# An antibody Fv against a Streptomyces acyl carrier protein

Target, an acyl carrier protein from Streptomyces: MWDVTFEKVLRASLRGLPDQVDLEADALLTRFGLDSLATVGLIAALEEAYAVVIPDEAVNPMNFRTPRTIWTVLSAARGEPTEAAG

Starting Fv, heavy and light chains: VH: QVQLVQSGAEVKKPGASVKVSCKASGYTRTRYINSWVRQAPGQGIEWMGWILKILDDSNYAQKVQGRVTMTTDRSTSTAYMDLRSLRSDDTAVYYCARIEYRYDLELGDLYTVIVWGQGTTVTVSS VL: DVVMTQSPLSLPVTLGQPASISCRSSQSLLTGNGINDLNWFQQRPGQSPRRLIYKGSIRDSGVPDRFSGSGSGTDFTLKISRVEAEDVGFYYCMQSLTKTFTFGGGTKVEIK

A model of the two together, with the target as the first chain:
């Protein structure tokens, strides 16, 4: 489970996801246009929204496949634990 | 501020290779798109390709596909463009650029050139 | 690759008069959002290119309002409402619809 800020930023980086459709934690985001360029854009948007730096070693295709994995990466960059408010 | 400083001018013979470097100074991230263009004397701008190494993605212009390799060295913040099997029509000024990508819900894909290198003259003559 | 064709190749202009440059693409640059992935660049002699217009008609930051872009689909126009001496140089259209960007052949603007 992620916060409202994460949901807003992630949806803004996706293409073809209707507003009324729930964003499932394990959905494969490539289905919604999250290619390499979109991933870079998403990372920049998350870094700005949460005032954090996501380390380069966390940036790889497996970590950016689903909302759950992205939230995990972001939470780690925020200095854990995941209950930190966004 | 990021500045891009390119390697010096090169003179090559047909059939040789050239490797142009583009070193970023100041704070840099490895997540920007590193792009290369060239401009032959008296001619227009030709896009050569771009690389986003951190996610193993690259795209090369059809005219140079198979002869060009773009790489980065994260430890030195340097991007490279290696052009092989040089011909006289490869004589040009080569520019590197750092491009930011963003997706906007209204406008779609946004590419913004953050900074250009100063250019590197490559002359191919027999 | 998308072919971009500019006209004219050379455009001698009188200071203070309007100038118009055309660009045609081999395929539509119109996206599903109704936005055109067409850019205009200026290159002054001896300088790196500078973006003037993106998305067909949006002026980039710091670009004077005498520059405007119009058109849609395959046909685009850059206009300079009143040419100034500093506007001398080359102008290029560039498509960013595909990841293999392509430039037009360029238009040389010079004062006659």
């Amino acid at each position: 489970m992620w916060d409202v800020t994460f949901e807003k930023v992630l949806r803004a980086s996706l293409r073809g996801l209707p507003d009324q459709v729930d964003l499932e934690a394990d959905a494969l985001l490539t289905r919604f246009g999250l290619d390499s360029l979109a991933t870079v854009g998403l990372i920049a948007a998350l870094e700005e929204a949460y005032a954090v730096v996501i380390p380069d070693e966390a940036v790889n295709p497996m970590n950016f496949r689903t909302p759950r994995t992205i939230w995990t990466v972001l939470s780690a960059a925020r200095g854990e634990p995941t209950e930190a408010a966004g | 501020q990021v500045q891009l400083v390119q390697s010096g001018a090169e003179v090559k013979k047909p059939g040789a290779s050239v490797k142009v470097s583009c070193k970023a100074s100041g704070y840099t991230r490895t997540r920007y798109i590193n792009s290369w263009v060239r401009q032959a004397p008296g001619q227009g701008i030709e896009w050569m390709g771009w690389i986003l190494k951190i996610l193993d993605d690259s795209n090369y212009a059809q005219k140079v596909q198979g002869r060009v390799t773009m790489t980065t060295d994260r430890s030195t913040s340097t991007a490279y463009m290696d052009l092989r099997s040089l011909r006289s029509d490869d004589t040009a000024v080569y520019y590197c650029a750092r491009i930011e990508y963003r997706y906007d819900l209204e406008l779609g894909d946004l590419y913004t050139v953050i900074v250009w290198g100063q250019g590197t003259t490559v002359t191919v003559s027999s | 690759d998308v072919v971009m064709t500019q006209s004219p190749l050379s455009l001698p202009v009188t200071l203070g008069q309007p100038a118009s440059i055309s660009c045609r693409s081999s395929q539509s640059l119109l996206t599903g959002n109704g936005i055109n992935d067409l850019n205009w660049f200026q290159q002054r002699p001896g300088q790196s290119p500078r973006r003037l217009i993106y998305k067909g008609s949006i002026r980039d930051s710091g670009v004077p309002d005498r520059f405007s872009g119009s058109g849609s689909g395959t046909d685009f126009t850059l206009k300079i409402s009143r040419v100034e001496a500093e506007d001398v140089g080359f102008y290029y259209c560039m498509q960013s619809l595909t990841k293999t960007f392509t430039f037009g052949g360029g238009t040389k603007v010079e004062i006659k």

The site is largely helical. Target Leu37 meets heavy Ile33, Trp50, Tyr101 and Tyr111, while the second heavy loop, CDR-H2, covers target Ser36, Val40 and Val59. Heavy Arg31 forms salt bridges with target Glu47 and Asp56, and heavy Asp109 with target Arg15. Numbering is sequential along each chain.

All structures, and all verdicts on binding, are computed rather than measured.

## Step 1: heavy aspartate 57 to histidine and tyrosine 101 to glutamine

Under heavy His57 and Gln101, predicted affinity moves sharply downward. Asp57 originally hydrogen-bonds to target Ser36, while Tyr101 hydrogen-bonds to target Arg15 and lies against Leu37. The variant cannot be placed reliably, and either mutation could be responsible.

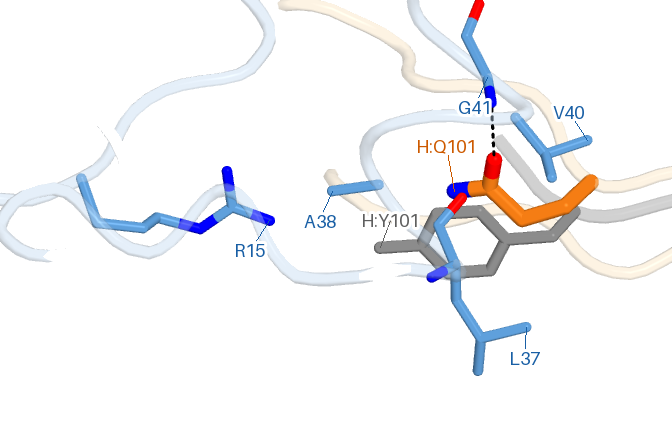
Heavy tyrosine 101 to glutamine, with the old side chain gray, the new one orange, and target residues, including Arg15 and Leu37, blue. Here and below, any dashes link polar atoms that lie close in one sampled model; some don't hold up in repeat predictions, and the text doesn't count them.

## Step 2: heavy arginine 31 to leucine and leucine 55 to phenylalanine

The heavy Leu31 and Phe55 pair is predicted to leave binding about unchanged. Leu31 gives up arginine's salt bridges and its hydrogen bond to the target Ile54 backbone, keeping target Ile43 and adding Val59. Phe55 retains target Ser36, Thr39, Asn60 and Pro61 but loses Val59. Nonpolar contact may compensate for the lost charge pairing.

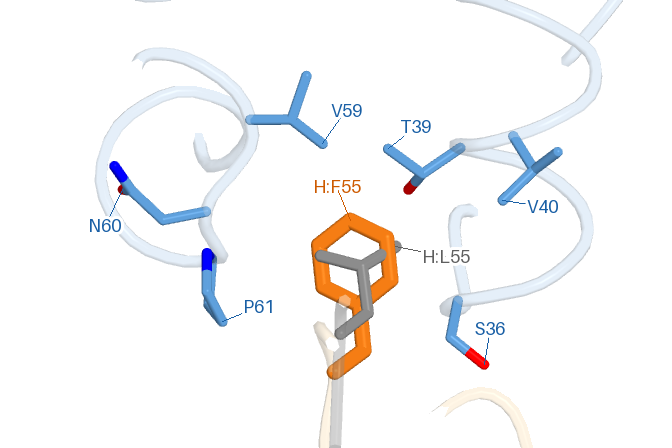
Heavy leucine 55 to phenylalanine, with target Ser36, Thr39, Val59, Asn60 and Pro61.

## Step 3: heavy leucine 110 to methionine

The heavy Met110 variant shows essentially no change in computed affinity. In this pose, neither side chain at this CDR-H3 position touches the target consistently.

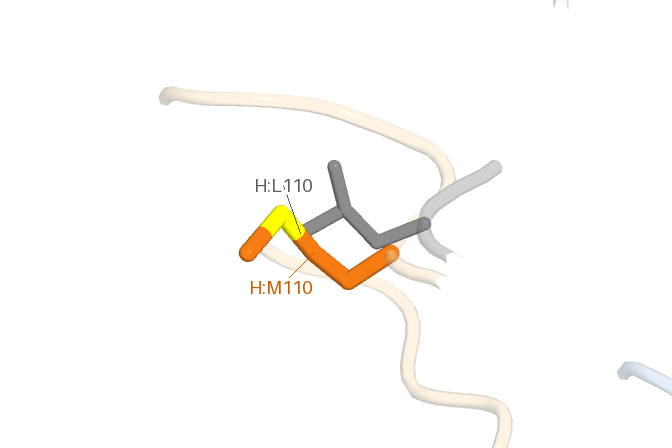
Heavy leucine 110 to methionine, with no target residue close enough to draw.

## Step 4: light threonine 31 to aspartate

With light Asp31, modelled affinity hardly moves. Like the threonine, this CDR-L1 aspartate finds no lasting partner. A backbone hydrogen bond appears between heavy Thr30 and target Asp56, without evident benefit.

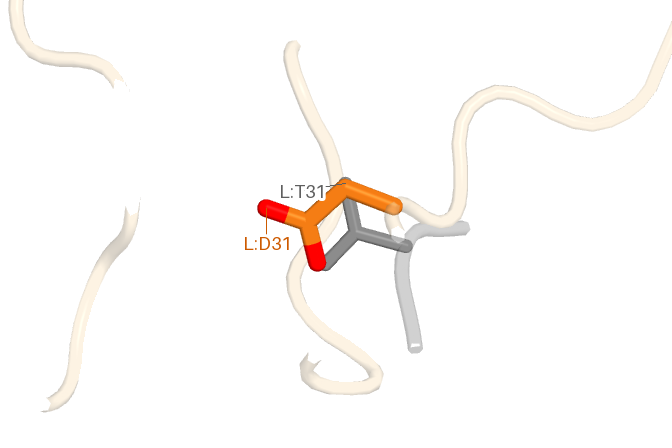
Light threonine 31 to aspartate, the old binder laid onto the new pose, with no target residue in range.

## Step 5: heavy leucine 55 to tyrosine and leucine 105 to phenylalanine

Heavy Tyr55 and Phe105 together are predicted to preserve binding. Tyr55 behaves like the earlier phenylalanine, releasing target Val59 but keeping its other neighbours. Phe105 loses leucine's contact with target Ala12, so the added aromatic bulk finds no new surface.

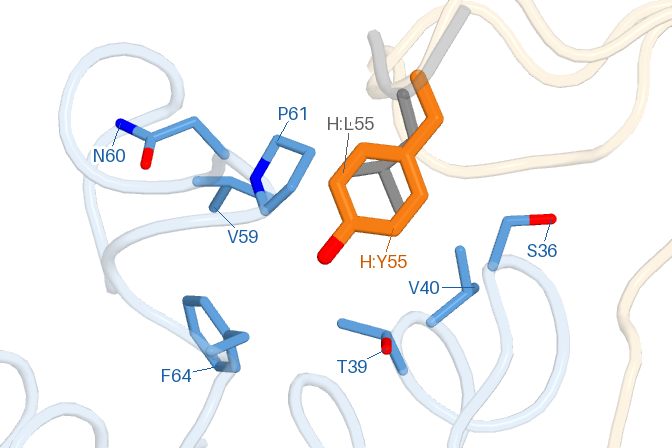
Heavy leucine 55 to tyrosine, with target Ser36, Thr39, Asn60, Pro61 and Phe64.

## Step 6: heavy leucine 55 to proline

For heavy Pro55, the calculation gives about the same affinity. The compact ring reaches target Ser36, Thr39 and Val59 but falls short of Asn60 and Pro61, suggesting that those outer contacts contribute little.

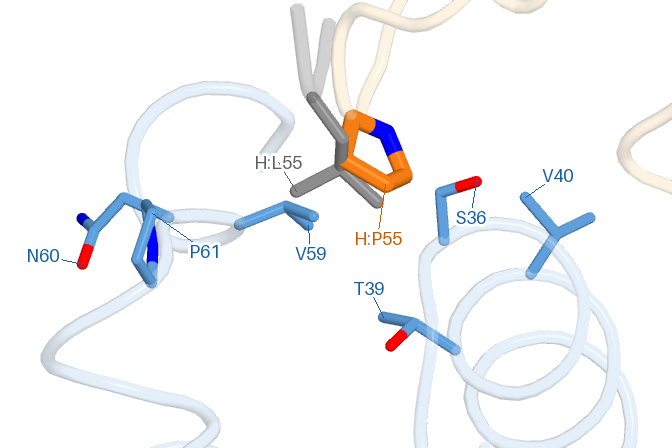
Heavy leucine 55 to proline, with target Ser36, Thr39, Val59, Asn60 and Pro61.

## Step 7: heavy arginine 31 to tryptophan and leucine 55 to methionine

Under heavy Trp31 and Met55, expected affinity stays level. Tryptophan replaces arginine's polar bonds with packing across target Val40, Ile43, Asp56 and Val59, while Met55 gives up only Val59. Again, a nonpolar surface seems able to stand in for the salt bridges.

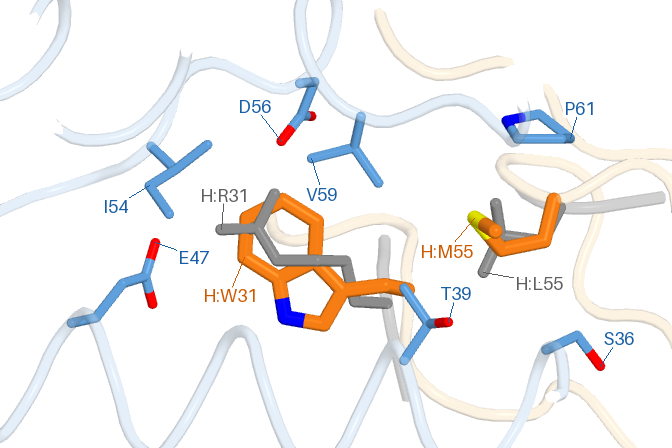
Heavy arginine 31 to tryptophan and leucine 55 to methionine, with target Thr39, Glu47, Asp56, Val59 and Pro61.

## Step 8: heavy leucine 52 to arginine

Heavy Arg52 is predicted to weaken binding greatly. The leucine rests on target Ser36 and Val40, whereas the variant has no dependable pose. A long, charged side chain probably suits this small, largely nonpolar seat poorly.

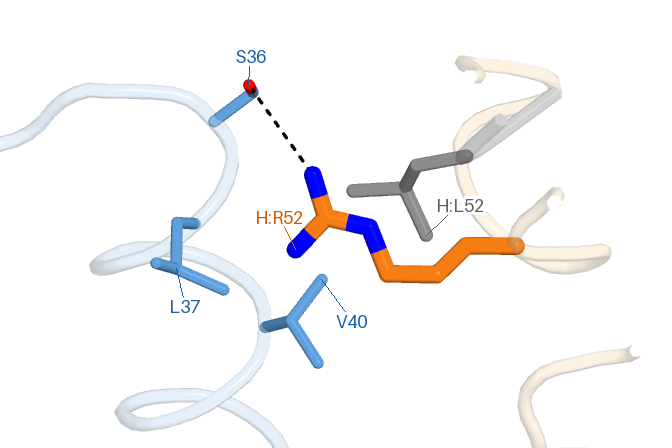
Heavy leucine 52 to arginine, with target Ser36, Leu37 and Val40.

## Step 9: heavy leucine 52 to proline and isoleucine 54 to threonine

The heavy Pro52 and Thr54 variant shows a loss in predicted affinity. Both mutations shrink packing residues, Leu52 against target Ser36 and Val40, and heavy Ile54 against target Asp56 and Val59. Proline may also distort the loop, but the placement is uncertain and the effects cannot be separated.

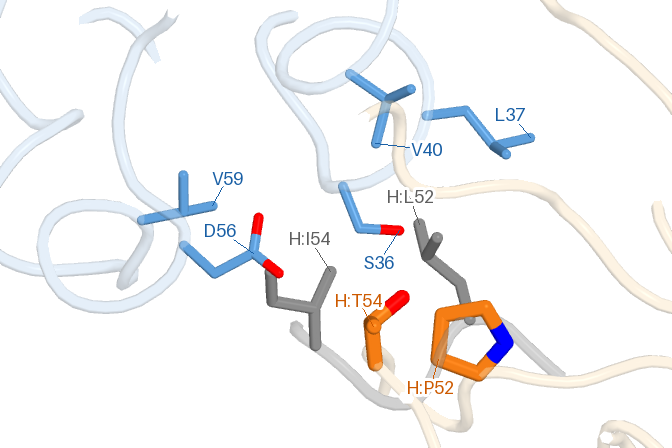
Heavy leucine 52 to proline and isoleucine 54 to threonine, laid onto the earlier pose, with target Ser36, Val40, Asp56 and Val59.

## Step 10: heavy leucine 52 to phenylalanine

With heavy Phe52, computed affinity falls. Once more, no trustworthy pose emerges. Since phenylalanine is also hydrophobic, the surface at target Ser36 and Val40 appears to select for leucine's size and shape. The starting design remains the running best.

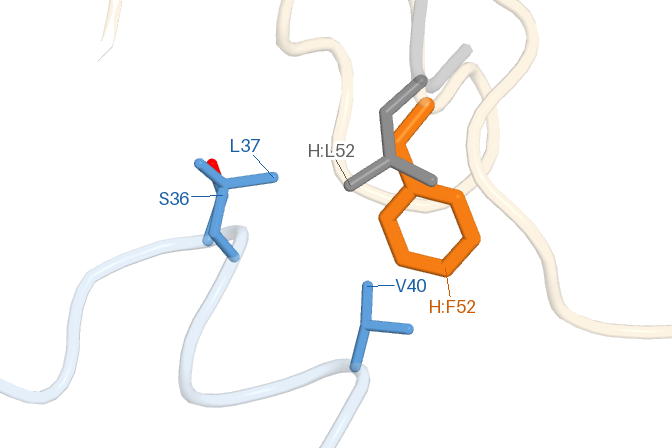
Heavy leucine 52 to phenylalanine, with target Ser36, Leu37 and Val40.

## Step 11: light aspartate 37 to tyrosine

Light Tyr37 is predicted to strengthen binding greatly and becomes the running best. The CDR-L1 aspartate has no stable partner, whereas tyrosine packs against target Arg15. Aromatic rings suit arginine's flat, charged head and its hydrocarbon stem.

The pose also shifts. Heavy Asp109 and Tyr103 release Arg15, and Tyr103 now lies over target Val9, Ala45, Glu48 and Ala49. Heavy Tyr101 moves from target Leu37 to Val40, heavy Leu52 gains Leu37, and heavy Arg31 gains target Ala44. The benefit probably reflects this wider repacking as well as the ring itself.

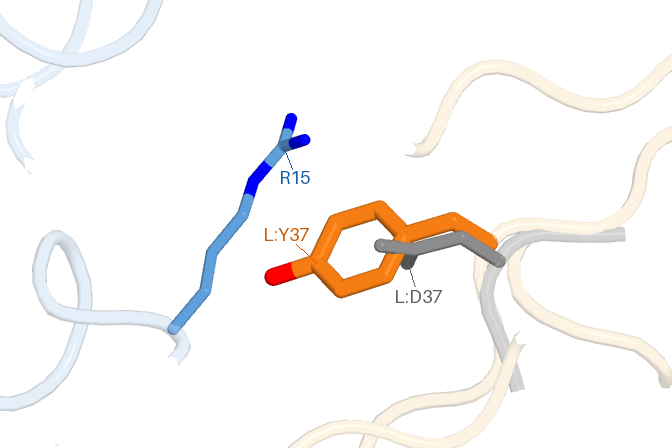
Light aspartate 37 to tyrosine, the old binder laid onto the new pose, with target Arg15.

## Step 12: heavy leucine 105 to arginine and light serine 96 to valine

Heavy Arg105 with light Val96 gives a large loss in modelled affinity. Leu105 now rests on target Ala49; arginine meets Ala12 instead and forms no salt bridge. In CDR-L3, Val96 loses the hydrogen bond from the Ser96 backbone to target Arg15. Packing also lapses at target Leu37, Ala44 and Glu48, suggesting a general loosening attributable to neither mutation alone.

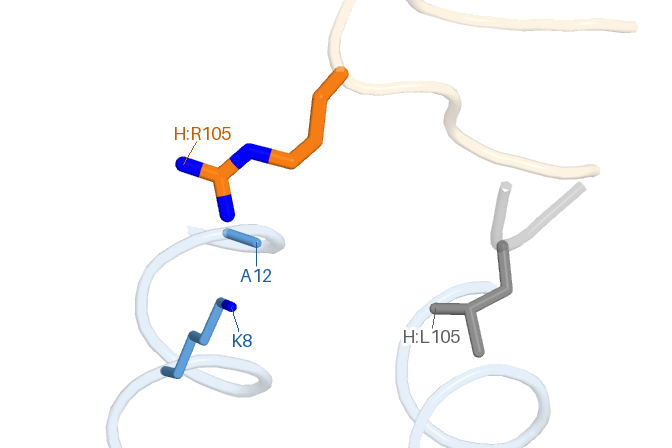
Heavy leucine 105 to arginine, the old binder laid onto the new pose, with target Lys8 and Ala12.

## Step 13: light threonine 98 to phenylalanine

Under light Phe98, predicted affinity holds steady. Neither residue engages the target persistently. Light Ser96 loses its bond to target Arg15 and light Phe101 its contact with target Leu37, so that bond alone is unlikely to explain the previous step.

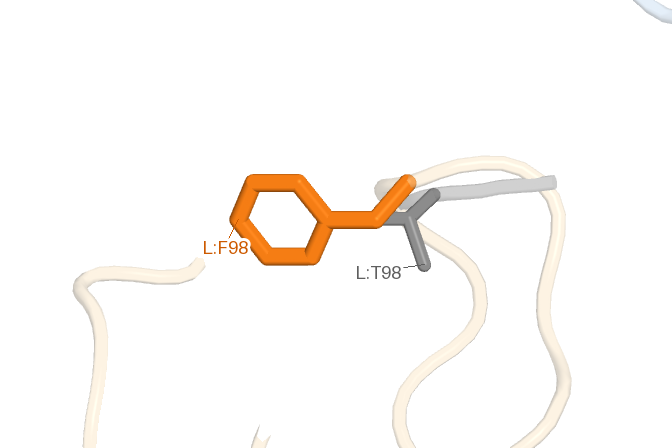
Light threonine 98 to phenylalanine, with no target residue near enough to draw.

## Step 14: heavy tyrosine 103 to tryptophan

Heavy Trp103 is predicted to weaken binding severely. Tyrosine spans target Val9, Ala45, Glu48 and Ala49, and its backbone hydrogen-bonds to Glu48. Tryptophan instead meets target Ala12, Gly41 and Ala45 in a shifted pose, and heavy Leu105 leaves Ala49. The larger ring apparently misfits, and new polar bonds to target Asp35 and Asp56 do not compensate.

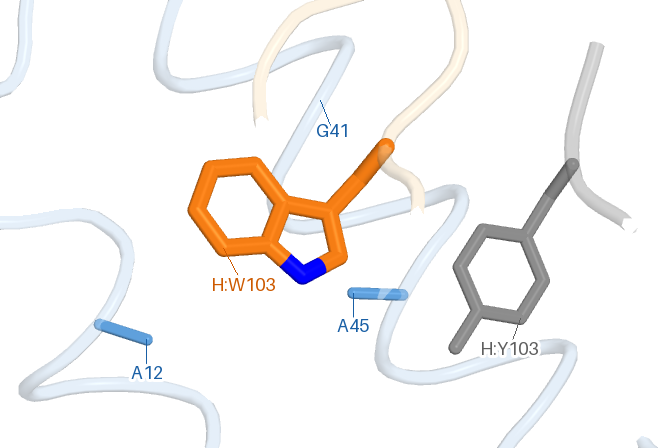
Heavy tyrosine 103 to tryptophan, the old binder laid onto the new pose, with target Ala12, Gly41 and Ala45.

## Step 15: heavy tyrosine 101 to phenylalanine and light glycine 32 to phenylalanine

The heavy Phe101 and light Phe32 variant shows a gain in computed affinity, and both mutations join Tyr37 in the running best. Heavy Phe101 keeps tyrosine's contacts with target Val40 and Gly41, a nonpolar patch with little apparent use for a hydroxyl. Light Phe32 retains glycine's backbone bond to target Arg15 and additionally covers Gly16 and Pro18.

Light Tyr37 gains a hydrogen bond to Arg15 as light Thr31 loses one, and heavy Leu110 reaches target Ala45. Each mutation's share of the gain is unknown.

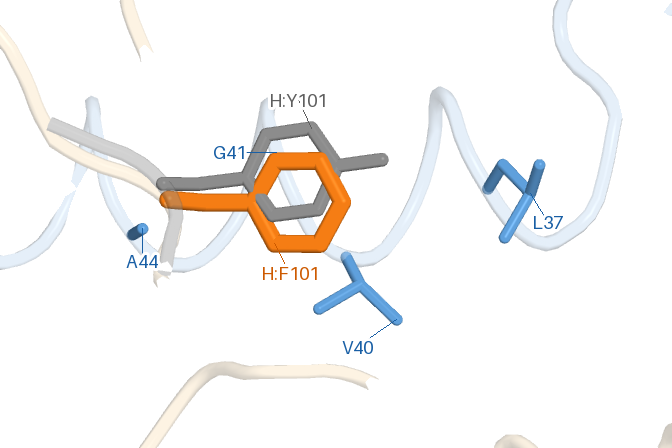
Heavy tyrosine 101 to phenylalanine, with target Leu37, Val40, Gly41 and Ala44.

## Step 16: light phenylalanine 101 to tyrosine

With light Tyr101, expected affinity is little altered, and the running best stands. Phenylalanine rests against target Leu37, which tyrosine only grazes. Heavy Leu110 also loses target Ala12, Ser13 and Ala45; the contacts do not explain why this costs so little.

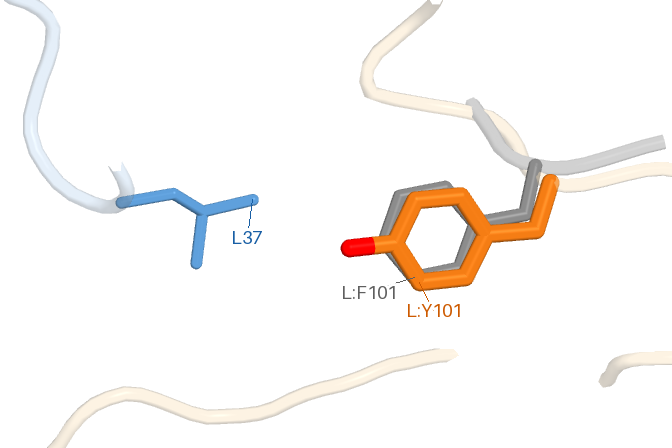
Light phenylalanine 101 to tyrosine, with target Leu37.

## The resulting design

The best design carries light Tyr37, light Phe32 and heavy Phe101. Its interface is modelled with confidence, and its predicted binding is far stronger than the starting design's.

Final sequences: VH: QVQLVQSGAEVKKPGASVKVSCKASGYTRTRYINSWVRQAPGQGIEWMGWILKILDDSNYAQKVQGRVTMTTDRSTSTAYMDLRSLRSDDTAVYYCARIEFRYDLELGDLYTVIVWGQGTTVTVSS VL: DVVMTQSPLSLPVTLGQPASISCRSSQSLLTFNGINYLNWFQQRPGQSPRRLIYKGSIRDSGVPDRFSGSGSGTDFTLKISRVEAEDVGFYYCMQSLTKTFTFGGGTKVEIK

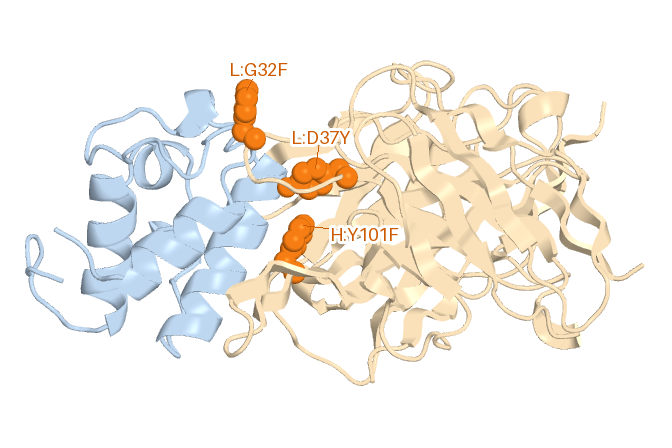
The whole final complex, with the target pale blue, the binder pale orange and the changed side chains as orange spheres.

## What this target wants

The predictions favor aromatic cover for the target loop from Arg15 to Pro18. Tyrosine at light 37 has the clearest support, with phenylalanine at light 32 beside it and backbone hydrogen bonds from light 32, 96 and 97 to Arg15.

On the helices, they favor closely fitted, uncharged side chains: heavy Leu52 on target Ser36 and Val40, heavy Phe101 on Val40 and Gly41, and heavy Tyr103 across Val9, Ala45, Glu48 and Ala49. Heavy Ile33, heavy Trp50 and light Phe101 cover target Leu37. Heavy Arg31 pairs with target Glu47 and Asp56, although in the starting pose nonpolar replacements are tolerated alongside changes at heavy 55, itself a permissive position.

The predictions argue against arginine or phenylalanine at heavy 52 and tryptophan at heavy 103. They also disfavor, as pairs only, heavy His57 with Gln101, heavy Pro52 with Thr54, and heavy Arg105 with light Val96. Extra bulk is favored only where it finds target surface without displacing a side chain that already fits.